Mutating a nanobody against a Maribacter DUF4251 protein

A phenylalanine in a loop of the target, a DUF4251 domain-containing protein from Maribacter sp., meets all three complementarity-determining regions (CDRs) of the starting nanobody.

Target sequence: MLFKKTLLVYLLMGFVTIGNAQSKAERKKEKAEKALAAYNEFKSLVDSGSYIFKADWVTTAKGRSINIQSGNYHLKVEDGKAEGSLPYFGVSQSAGYGQAAGIAFNADTRDYKVKYNDKKRRATINMNIDAKDEKLQIIMNASAGGSSISVSSSRRNSIRYNGMITKL

Starting binder: QVQLQESGGGLVQPGGSLRLSCAASGSISSNYVAGWYRQAPGKQREPVAISYPDDPADYAEPVKGRFTISRDNAQNKVYLQMNSLKPEDTAVYYCWLYDLKAPKQSWGQGTQVTVSS

A model of the two together, with the target as the first chain:
Amino acid sequence: MLFKKTLLVYLLMGFVTIGNAQSKAERKKEKAEKALAAYNEFKSLVDSGSYIFKADWVTTAKGRSINIQSGNYHLKVEDGKAEGSLPYFGVSQSAGYGQAAGIAFNADTRDYKVKYNDKKRRATINMNIDAKDEKLQIIMNASAGGSSISVSSSRRNSIRYNGMITKL
Amino acid sequence: QVQLQESGGGLVQPGGSLRLSCAASGSISSNYVAGWYRQAPGKQREPVAISYPDDPADYAEPVKGRFTISRDNAQNKVYLQMNSLKPEDTAVYYCWLYDLKAPKQSWGQGTQVTVSS
Repeated sequence: MLFKKTLLVYLLMGFVTIGNAQSKAERKKEKAEKALAAYNEFKSLVDSGSYIFKADWVTTAKGRSINIQSGNYHLKVEDGKAEGSLPYFGVSQSAGYGQAAGIAFNADTRDYKVKYNDKKRRATINMNIDAKDEKLQIIMNASAGGSSISVSSSRRNSIRYNGMITKL
Repeated sequence: QVQLQESGGGLVQPGGSLRLSCAASGSISSNYVAGWYRQAPGKQREPVAISYPDDPADYAEPVKGRFTISRDNAQNKVYLQMNSLKPEDTAVYYCWLYDLKAPKQSWGQGTQVTVSS
């Protein structure tokens, strides 16, 4: 009688302990599966060549960060074209004759390239844009959880934006 | 729409001082970047001083230590104190504002500053 009751208690304690370990392992596995699914959706979005980067923050060449979430600042990529509306802030050096306070373009991309890092679940996207008064090189470091773009200009200092890539 | 009106330009001798004012009116948020640009004859418009909401101002190298931008957010005014003026500072000075919420830049009509003996 005592042996049967003791065995039942040990089985219940063992089951609870195993259940707790499985529940922790199940949560970790579920999180990993969600991250992989999000990355696969992100890759599918980038591979479609049809997406929009929505900028939340700008960081100037001097390292000043400004919240720009309330604006409709973006970089849209669609069918080999890029349309951008991004703010630019800074006092130019002698070579910076960019008088407008923003970066705006709607043009075909040149040298558009995507490089995936599946281990880190990130993409590097490069493109060149011939805008009206300047040549732009755009380097995007993107993921499902967040993205940044660096914009280099023939006319003004480089600037960086942080935000998210989403479908159109 | 934001309307910008500059005042305080004029003729001044080398070494003198002027204070430019820019009054902003219309639909403007409290979250904006403001600045002064200038355009000398035969040259392109260039930024002179930029005032950020939360950070120290930026100044172009030729005016560092001589010019000071300031702002009165309660009255939506922006100022440029110009000291130790030089003939090279002769230009039309434009107030500029970027409403971060709108989002939109606005320009004033400009005010002439002439530094001549």

That residue is target Phe89. The target also offers nonpolar surface at Ile66, Tyr73 and Val91, and positive charge at Lys62 and Arg64. Numbering is sequential along each chain and follows no antibody scheme. Each step mutates the working design, meaning the best binder so far. All structures and binding changes here are computed predictions, unconfirmed by measurement.

1. Would a variant with p.Tyr52Asn, p.Asp58Gly and p.Tyr98Glu be preferred over the starting design? No, the starting design is predicted to bind far better and stays. In its CDR2, Tyr52 lies against target Arg64, Ile66 and Phe89, and Asp58 forms salt bridges with target Lys62 and Arg64. In CDR3, Tyr98 hydrogen-bonds to target Tyr73. The variant cannot be placed reliably. Losing two rings and the salt bridges is a plausible cause, but their shares are unknown.

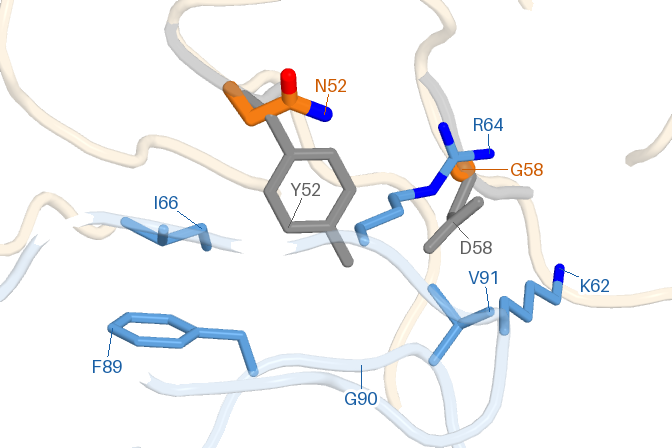
p.Tyr52Asn and p.Asp58Gly are overlaid on the earlier pose, with old side chains gray, new ones orange, and target residues including Lys62, Arg64 and Phe89 blue. These views use one predicted model apiece and draw its polar contacts as dashes; the text counts only contacts that most of the models share.

2. Is combining p.Pro56Trp, p.Asp58Gln and p.Pro103Ile harmful or helpful to the complex? Very harmful, by prediction, so it is dropped. Binder Pro56 in CDR2 hydrogen-bonds through its backbone to target Arg64, while Pro103 in CDR3 rests on target Gly71 and Tyr73. No dependable pose emerges afterward. Replacing the prolines may reshape both loops, and glutamine also removes the charge at binder position 58.

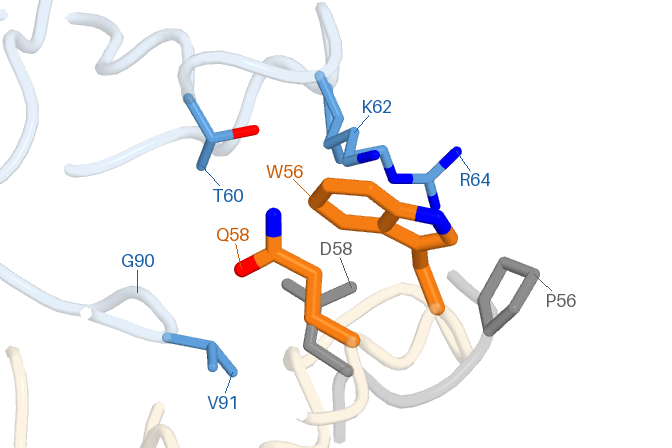
p.Asp58Gln and p.Pro56Trp appear with target Thr60, Lys62 and Arg64.

3. Should p.Tyr52Trp with p.Pro56Asn be prioritized when choosing binders to make? No, predicted binding falls, and the working design stands. With the variant's placement uncertain, its new CDR2 contacts cannot be read. Tryptophan may be too large for the space that binder Tyr52 fills beside target Ile66 and Phe89, or asparagine may loosen the backbone that meets target Arg64.

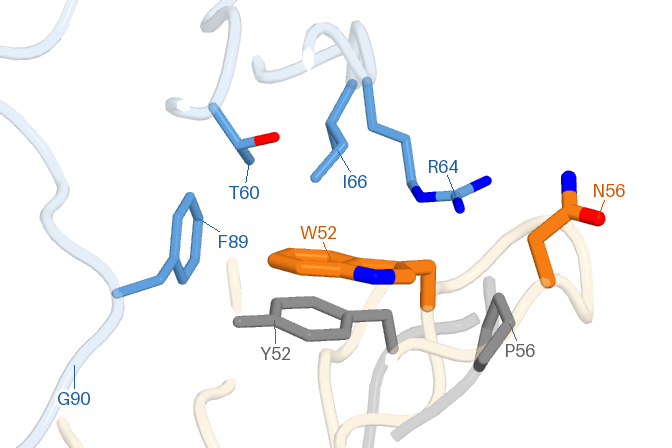
p.Tyr52Trp and p.Pro56Asn appear with target Arg64, Ile66 and Phe89.

4. What is the binding consequence of p.Asp55Tyr, p.Asp58Ile and p.Tyr59Asn together? Greatly reduced binding is predicted, and none is kept. In CDR2, Asp55 leans on target Arg64 and Tyr59 grazes target Val91. The variant has no credible pose. It removes two acids beside a positive patch, which probably costs attraction, although the new shapes could also interfere.

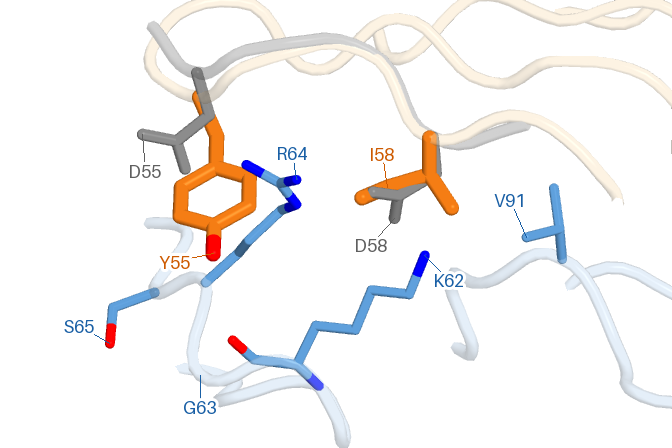
p.Asp55Tyr and p.Asp58Ile are overlaid on the earlier pose near target Lys62, Arg64 and Val91.

5. Do p.Asp99Glu and p.Lys104Asn make this a weaker binder? No, a stronger one by prediction, and both join the working design. Neither CDR3 position holds a steady target contact beforehand. Afterward Glu99 just brushes target Tyr73, and Asn104 still has none. Elsewhere, binder Asp58 gains packing against target Arg64 and binder Pro103 loses it against target Gly71. These shifts do not clearly explain the gain, and neither mutation can be credited alone.

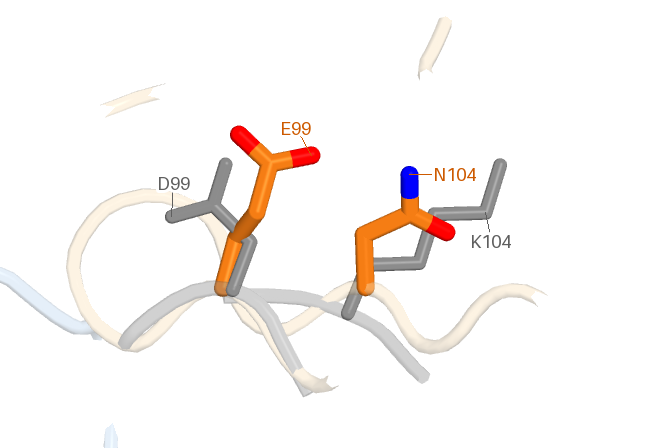
p.Asp99Glu and p.Lys104Asn appear with no target residue close enough to draw.

6. What verdict describes the predicted effect on binding of p.Tyr59Met, p.Trp96Asp and p.Tyr98Trp? Decline. It is large, and the set is discarded. Binder Tyr59 is peripheral, but CDR3's Trp96 covers target Phe89 and Ala101, and its neighbor Tyr98 meets both as well as target Tyr73 and Pro87. The variant cannot be placed with confidence. Aspartate probably suits this nonpolar patch poorly, and tryptophan at 98 lacks tyrosine's hydrogen-bonding hydroxyl.

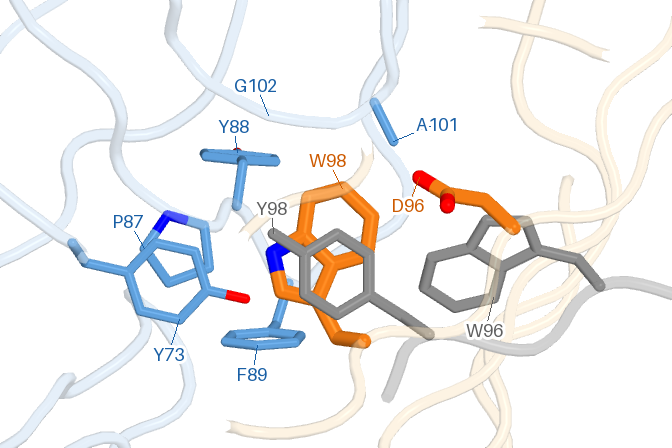
p.Tyr98Trp and p.Trp96Asp appear with target Tyr73, Pro87, Phe89 and Ala101.

7. Would the p.Pro103Ala variant be preferred over the working design? Yes, it is predicted to bind better and is carried forward. Proline and alanine at this CDR3 position both sit against target Tyr73, so the contacts do not explain the difference. Alanine may ease a backbone restriction while keeping a small nonpolar group on the ring.

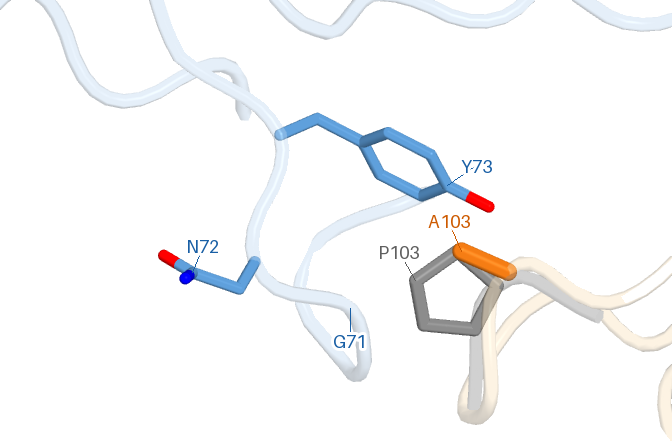
p.Pro103Ala appears with target Gly71, Asn72 and Tyr73.

8. Is p.Trp96Leu with p.Leu100Val harmful or helpful? Harmful in the model, so neither is kept. In CDR3, Trp96 reaches target Phe89 and Ala100, whereas Leu96 makes no lasting contact. Binder Leu100 lies against target Ile66 and Phe89; valine meets target Ile68 instead, keeping the backbone hydrogen bond to target Tyr73. Binder Asn31 gains a hydrogen bond to the backbone of target Asn67. Both mutations withdraw from target Phe89, which may explain the loss.

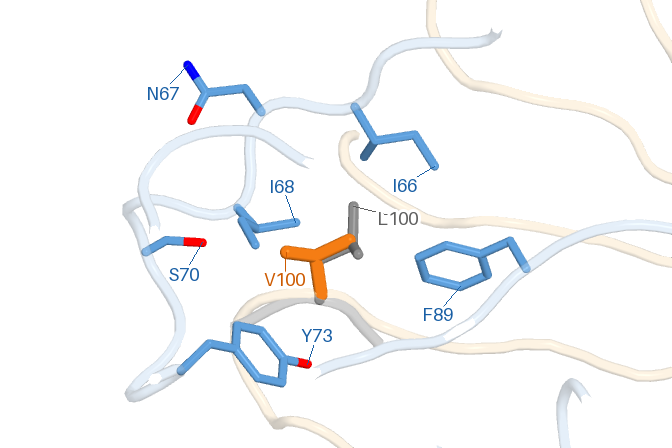
p.Leu100Val appears with target Ile66, Ile68, Tyr73 and Phe89.

9. Does a variant with p.Val33Ser, p.Pro56Asn and p.Ala103Gly deserve priority? No, computed binding falls sharply, and it is set aside. Val33 in CDR1 touches target Phe89, binder Pro56 bonds through its backbone to target Arg64, and binder Ala103 touches target Tyr73. No trustworthy pose remains. Serine makes a nonpolar contact polar and the other mutations add flexibility, so any could contribute.

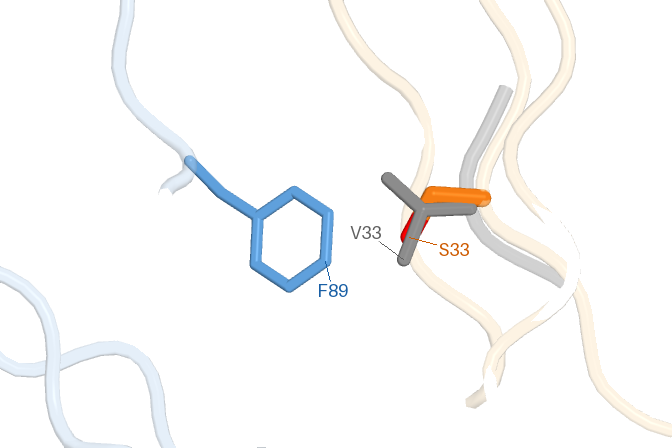
p.Val33Ser is overlaid on the earlier pose beside target Phe89.

10. How can the effect of p.Ile50Met, p.Tyr59Lys and p.Leu100Tyr be summarized? As much weaker predicted binding, so the working design stays. In CDR2, Ile50 fits against target Gly90 and Val91, and Tyr59 skims target Lys62 and Val91. The variant finds no reliable position. Methionine may fit less well, lysine may repel target Lys62, and tyrosine may crowd the space that binder Leu100 fills by target Ile66 and Phe89.

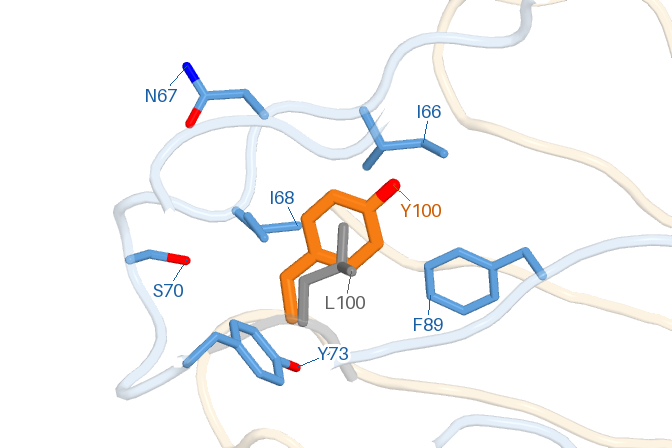
p.Leu100Tyr is overlaid on the earlier pose among target Ile66, Ile68, Tyr73 and Phe89.

11. Does p.Leu100Ile weaken the binder? No, predicted binding is about the same, and the working design keeps leucine. Like valine, isoleucine trades target Ile66 and Phe89 for Ile68 and preserves the backbone bond to target Tyr73. Binder Pro53 now settles against target Ile66. Because this trade is tolerated, losing binder Trp96 looks the likelier cause in step 8, though that mutation is not isolated.

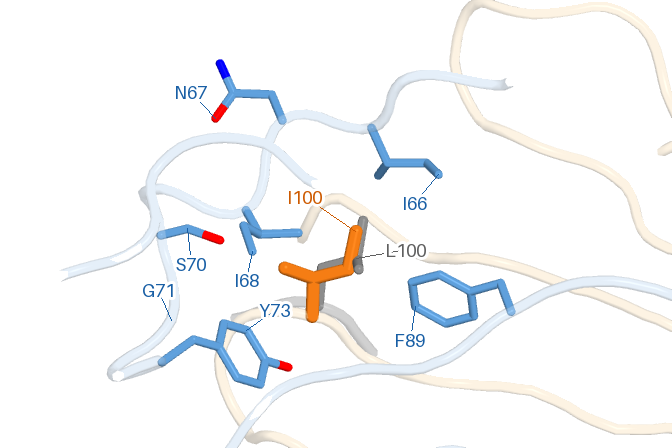
p.Leu100Ile appears with target Ile66, Ile68, Tyr73 and Phe89.

12. What is the predicted binding consequence of p.Asp55Ser? Improvement. Serine enters the working design. Asp55 in CDR2 presses on target Arg64 and hydrogen-bonds to the backbone of target Ser65, while serine only grazes both. The thinner contacts do not explain the gain, but the result suggests that this position needs no acid, despite the nearby arginine.

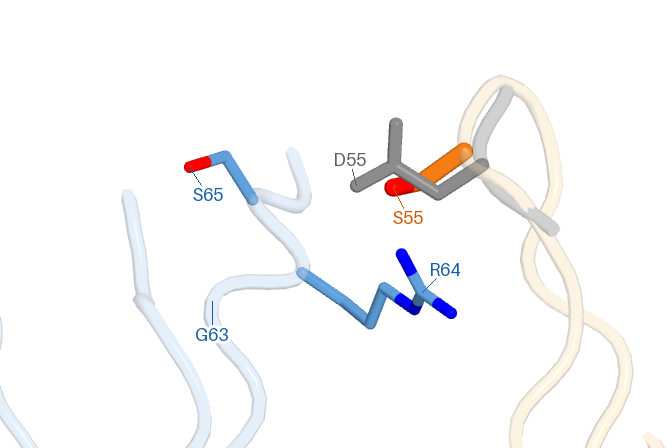
p.Asp55Ser appears with target Gly63, Arg64 and Ser65.

13. Would the p.Asp58Asn variant be preferred for engaging the target? No, the working design is predicted to bind far better and is retained. Binder Asp58 lies against target Lys62, Arg64 and Val91, forming a salt bridge with the arginine. Asparagine is nearly the same size but neutral, and it yields no convincing pose. This points to the negative charge, whose loss may also contribute in steps 1, 2 and 4.

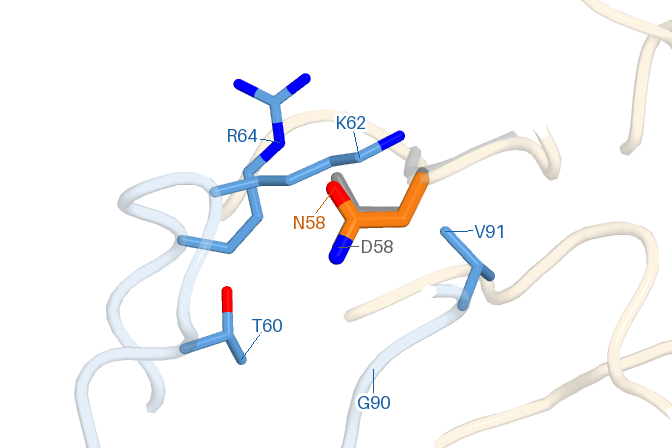
p.Asp58Asn is overlaid on the earlier pose near target Lys62, Arg64 and Val91.

14. Is p.Pro53Ser harmful or helpful to the complex? Harmful, by prediction, so proline stays. Pro53 in CDR2 makes only glancing contact with target Ile66, and serine makes no steady contact. So small a difference hardly explains the result; proline's rigidity may help position its neighbors, including binder Tyr52.

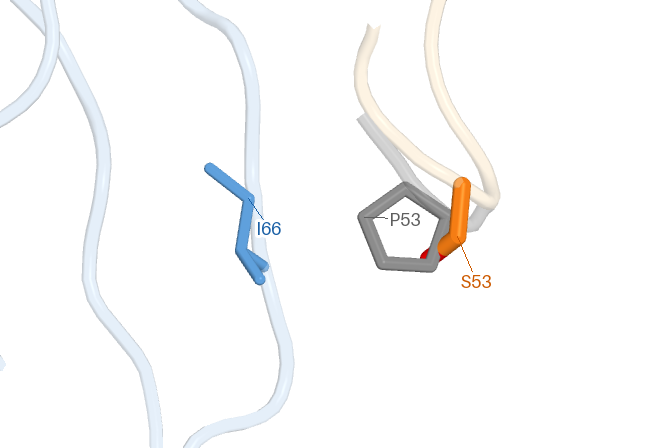
p.Pro53Ser appears with target Ile66.

15. Should p.Gln105Ile be prioritized? There is no particular reason, as predicted binding is essentially unchanged, and glutamine stays. Either side chain at this CDR3 position just reaches target Ala100 and Ala101, so there is probably little surface for isoleucine to bury. The hydrogen bond from binder Tyr98 to target Tyr73 disappears without an evident net cost.

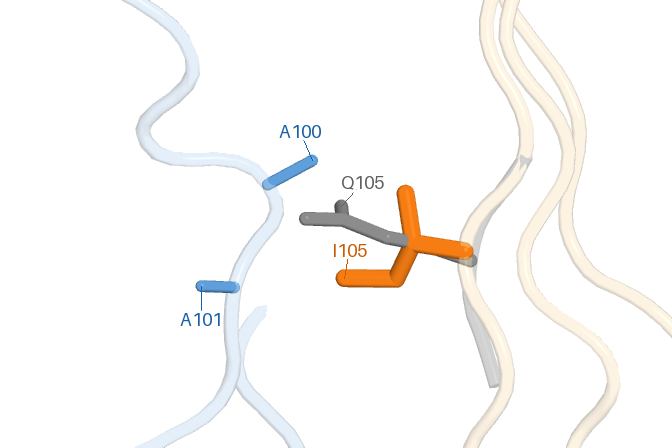
p.Gln105Ile appears with target Ala100 and Ala101.

16. What is the binding consequence of p.Ser55Asn, p.Asp58Glu and p.Leu100Ile together? Enhanced binding is predicted, and all three are adopted. Binder Asn55 restores packing on target Arg64 and the hydrogen bond to the backbone of target Ser65, without aspartate's charge. Binder Glu58 keeps an acid against target Lys62 and Arg64 and hydrogen-bonds to target Thr60, although the salt bridge and the packing on target Val91 lapse. Binder Ile100 again shifts to target Ile68, and binder Tyr52 gains a hydrogen bond to the backbone of target Gly90. Since isoleucine alone is neutral in step 11, the CDR2 pair may supply the benefit, but neither is isolated.

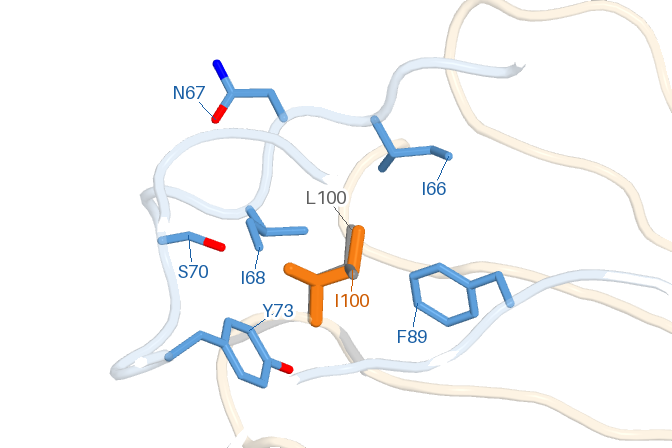
p.Leu100Ile appears with target Ile66, Ile68, Ser70, Tyr73 and Phe89.

17. Does p.Tyr59Ser make this a weaker binder? No, computed binding is about the same, and tyrosine stays. Both residues hydrogen-bond to target Lys62 through the CDR2 backbone, which may be why the ring is dispensable. Binder Glu58 gains a salt bridge with target Arg64, with no clear overall benefit.

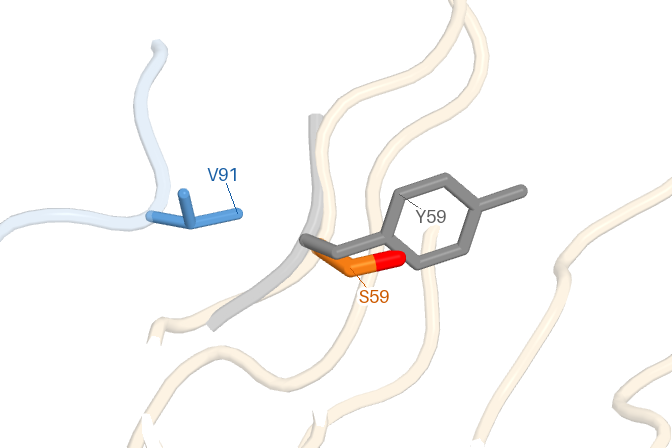
p.Tyr59Ser appears with target Val91.

The best design overall comes from step 16. It has a confidently modelled interface and is predicted to bind far better than the start, from which it differs by p.Asp55Asn, p.Asp58Glu, p.Asp99Glu, p.Leu100Ile, p.Pro103Ala and p.Lys104Asn.

Final binder: QVQLQESGGGLVQPGGSLRLSCAASGSISSNYVAGWYRQAPGKQREPVAISYPDNPAEYAEPVKGRFTISRDNAQNKVYLQMNSLKPEDTAVYYCWLYEIKAANQSWGQGTQVTVSS

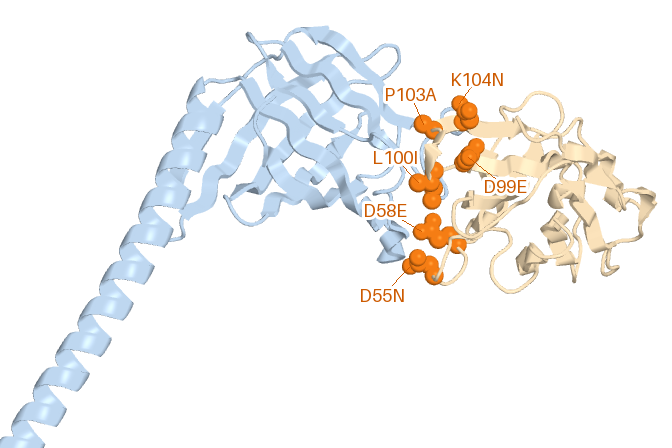
The whole final complex shows the target in pale blue and the binder in pale orange, with side chains that differ from the start as orange spheres.

Against this target, the predictions favor an acid at binder position 58, facing target Lys62 and Arg64. Aspartate and glutamate both serve, while every variant with a neutral residue there fares far worse. Nearby on the binder, they favor neutral, polar serine or asparagine at 55 and proline at 53.

Around target Phe89 and Tyr73, they favor a nonpolar and aromatic surface built from binder Val33, Tyr52, Trp96 and Tyr98, with binder Ile50 against target Val91 and the backbone of binder Pro56 engaging target Arg64. Support for these residues comes from contacts and combined mutations, so their individual worth is uncertain. In CDR3, the predictions also favor leucine or isoleucine at 100, alanine at 103, and Glu99 with Asn104 as a pair. Serine at binder position 59 and isoleucine at 105 make little difference.

The changes to avoid, according to the predictions, are neutralizing binder position 58, replacing Pro53 with serine and, less certainly, disturbing Pro56 or the binder's rings that cover target Phe89.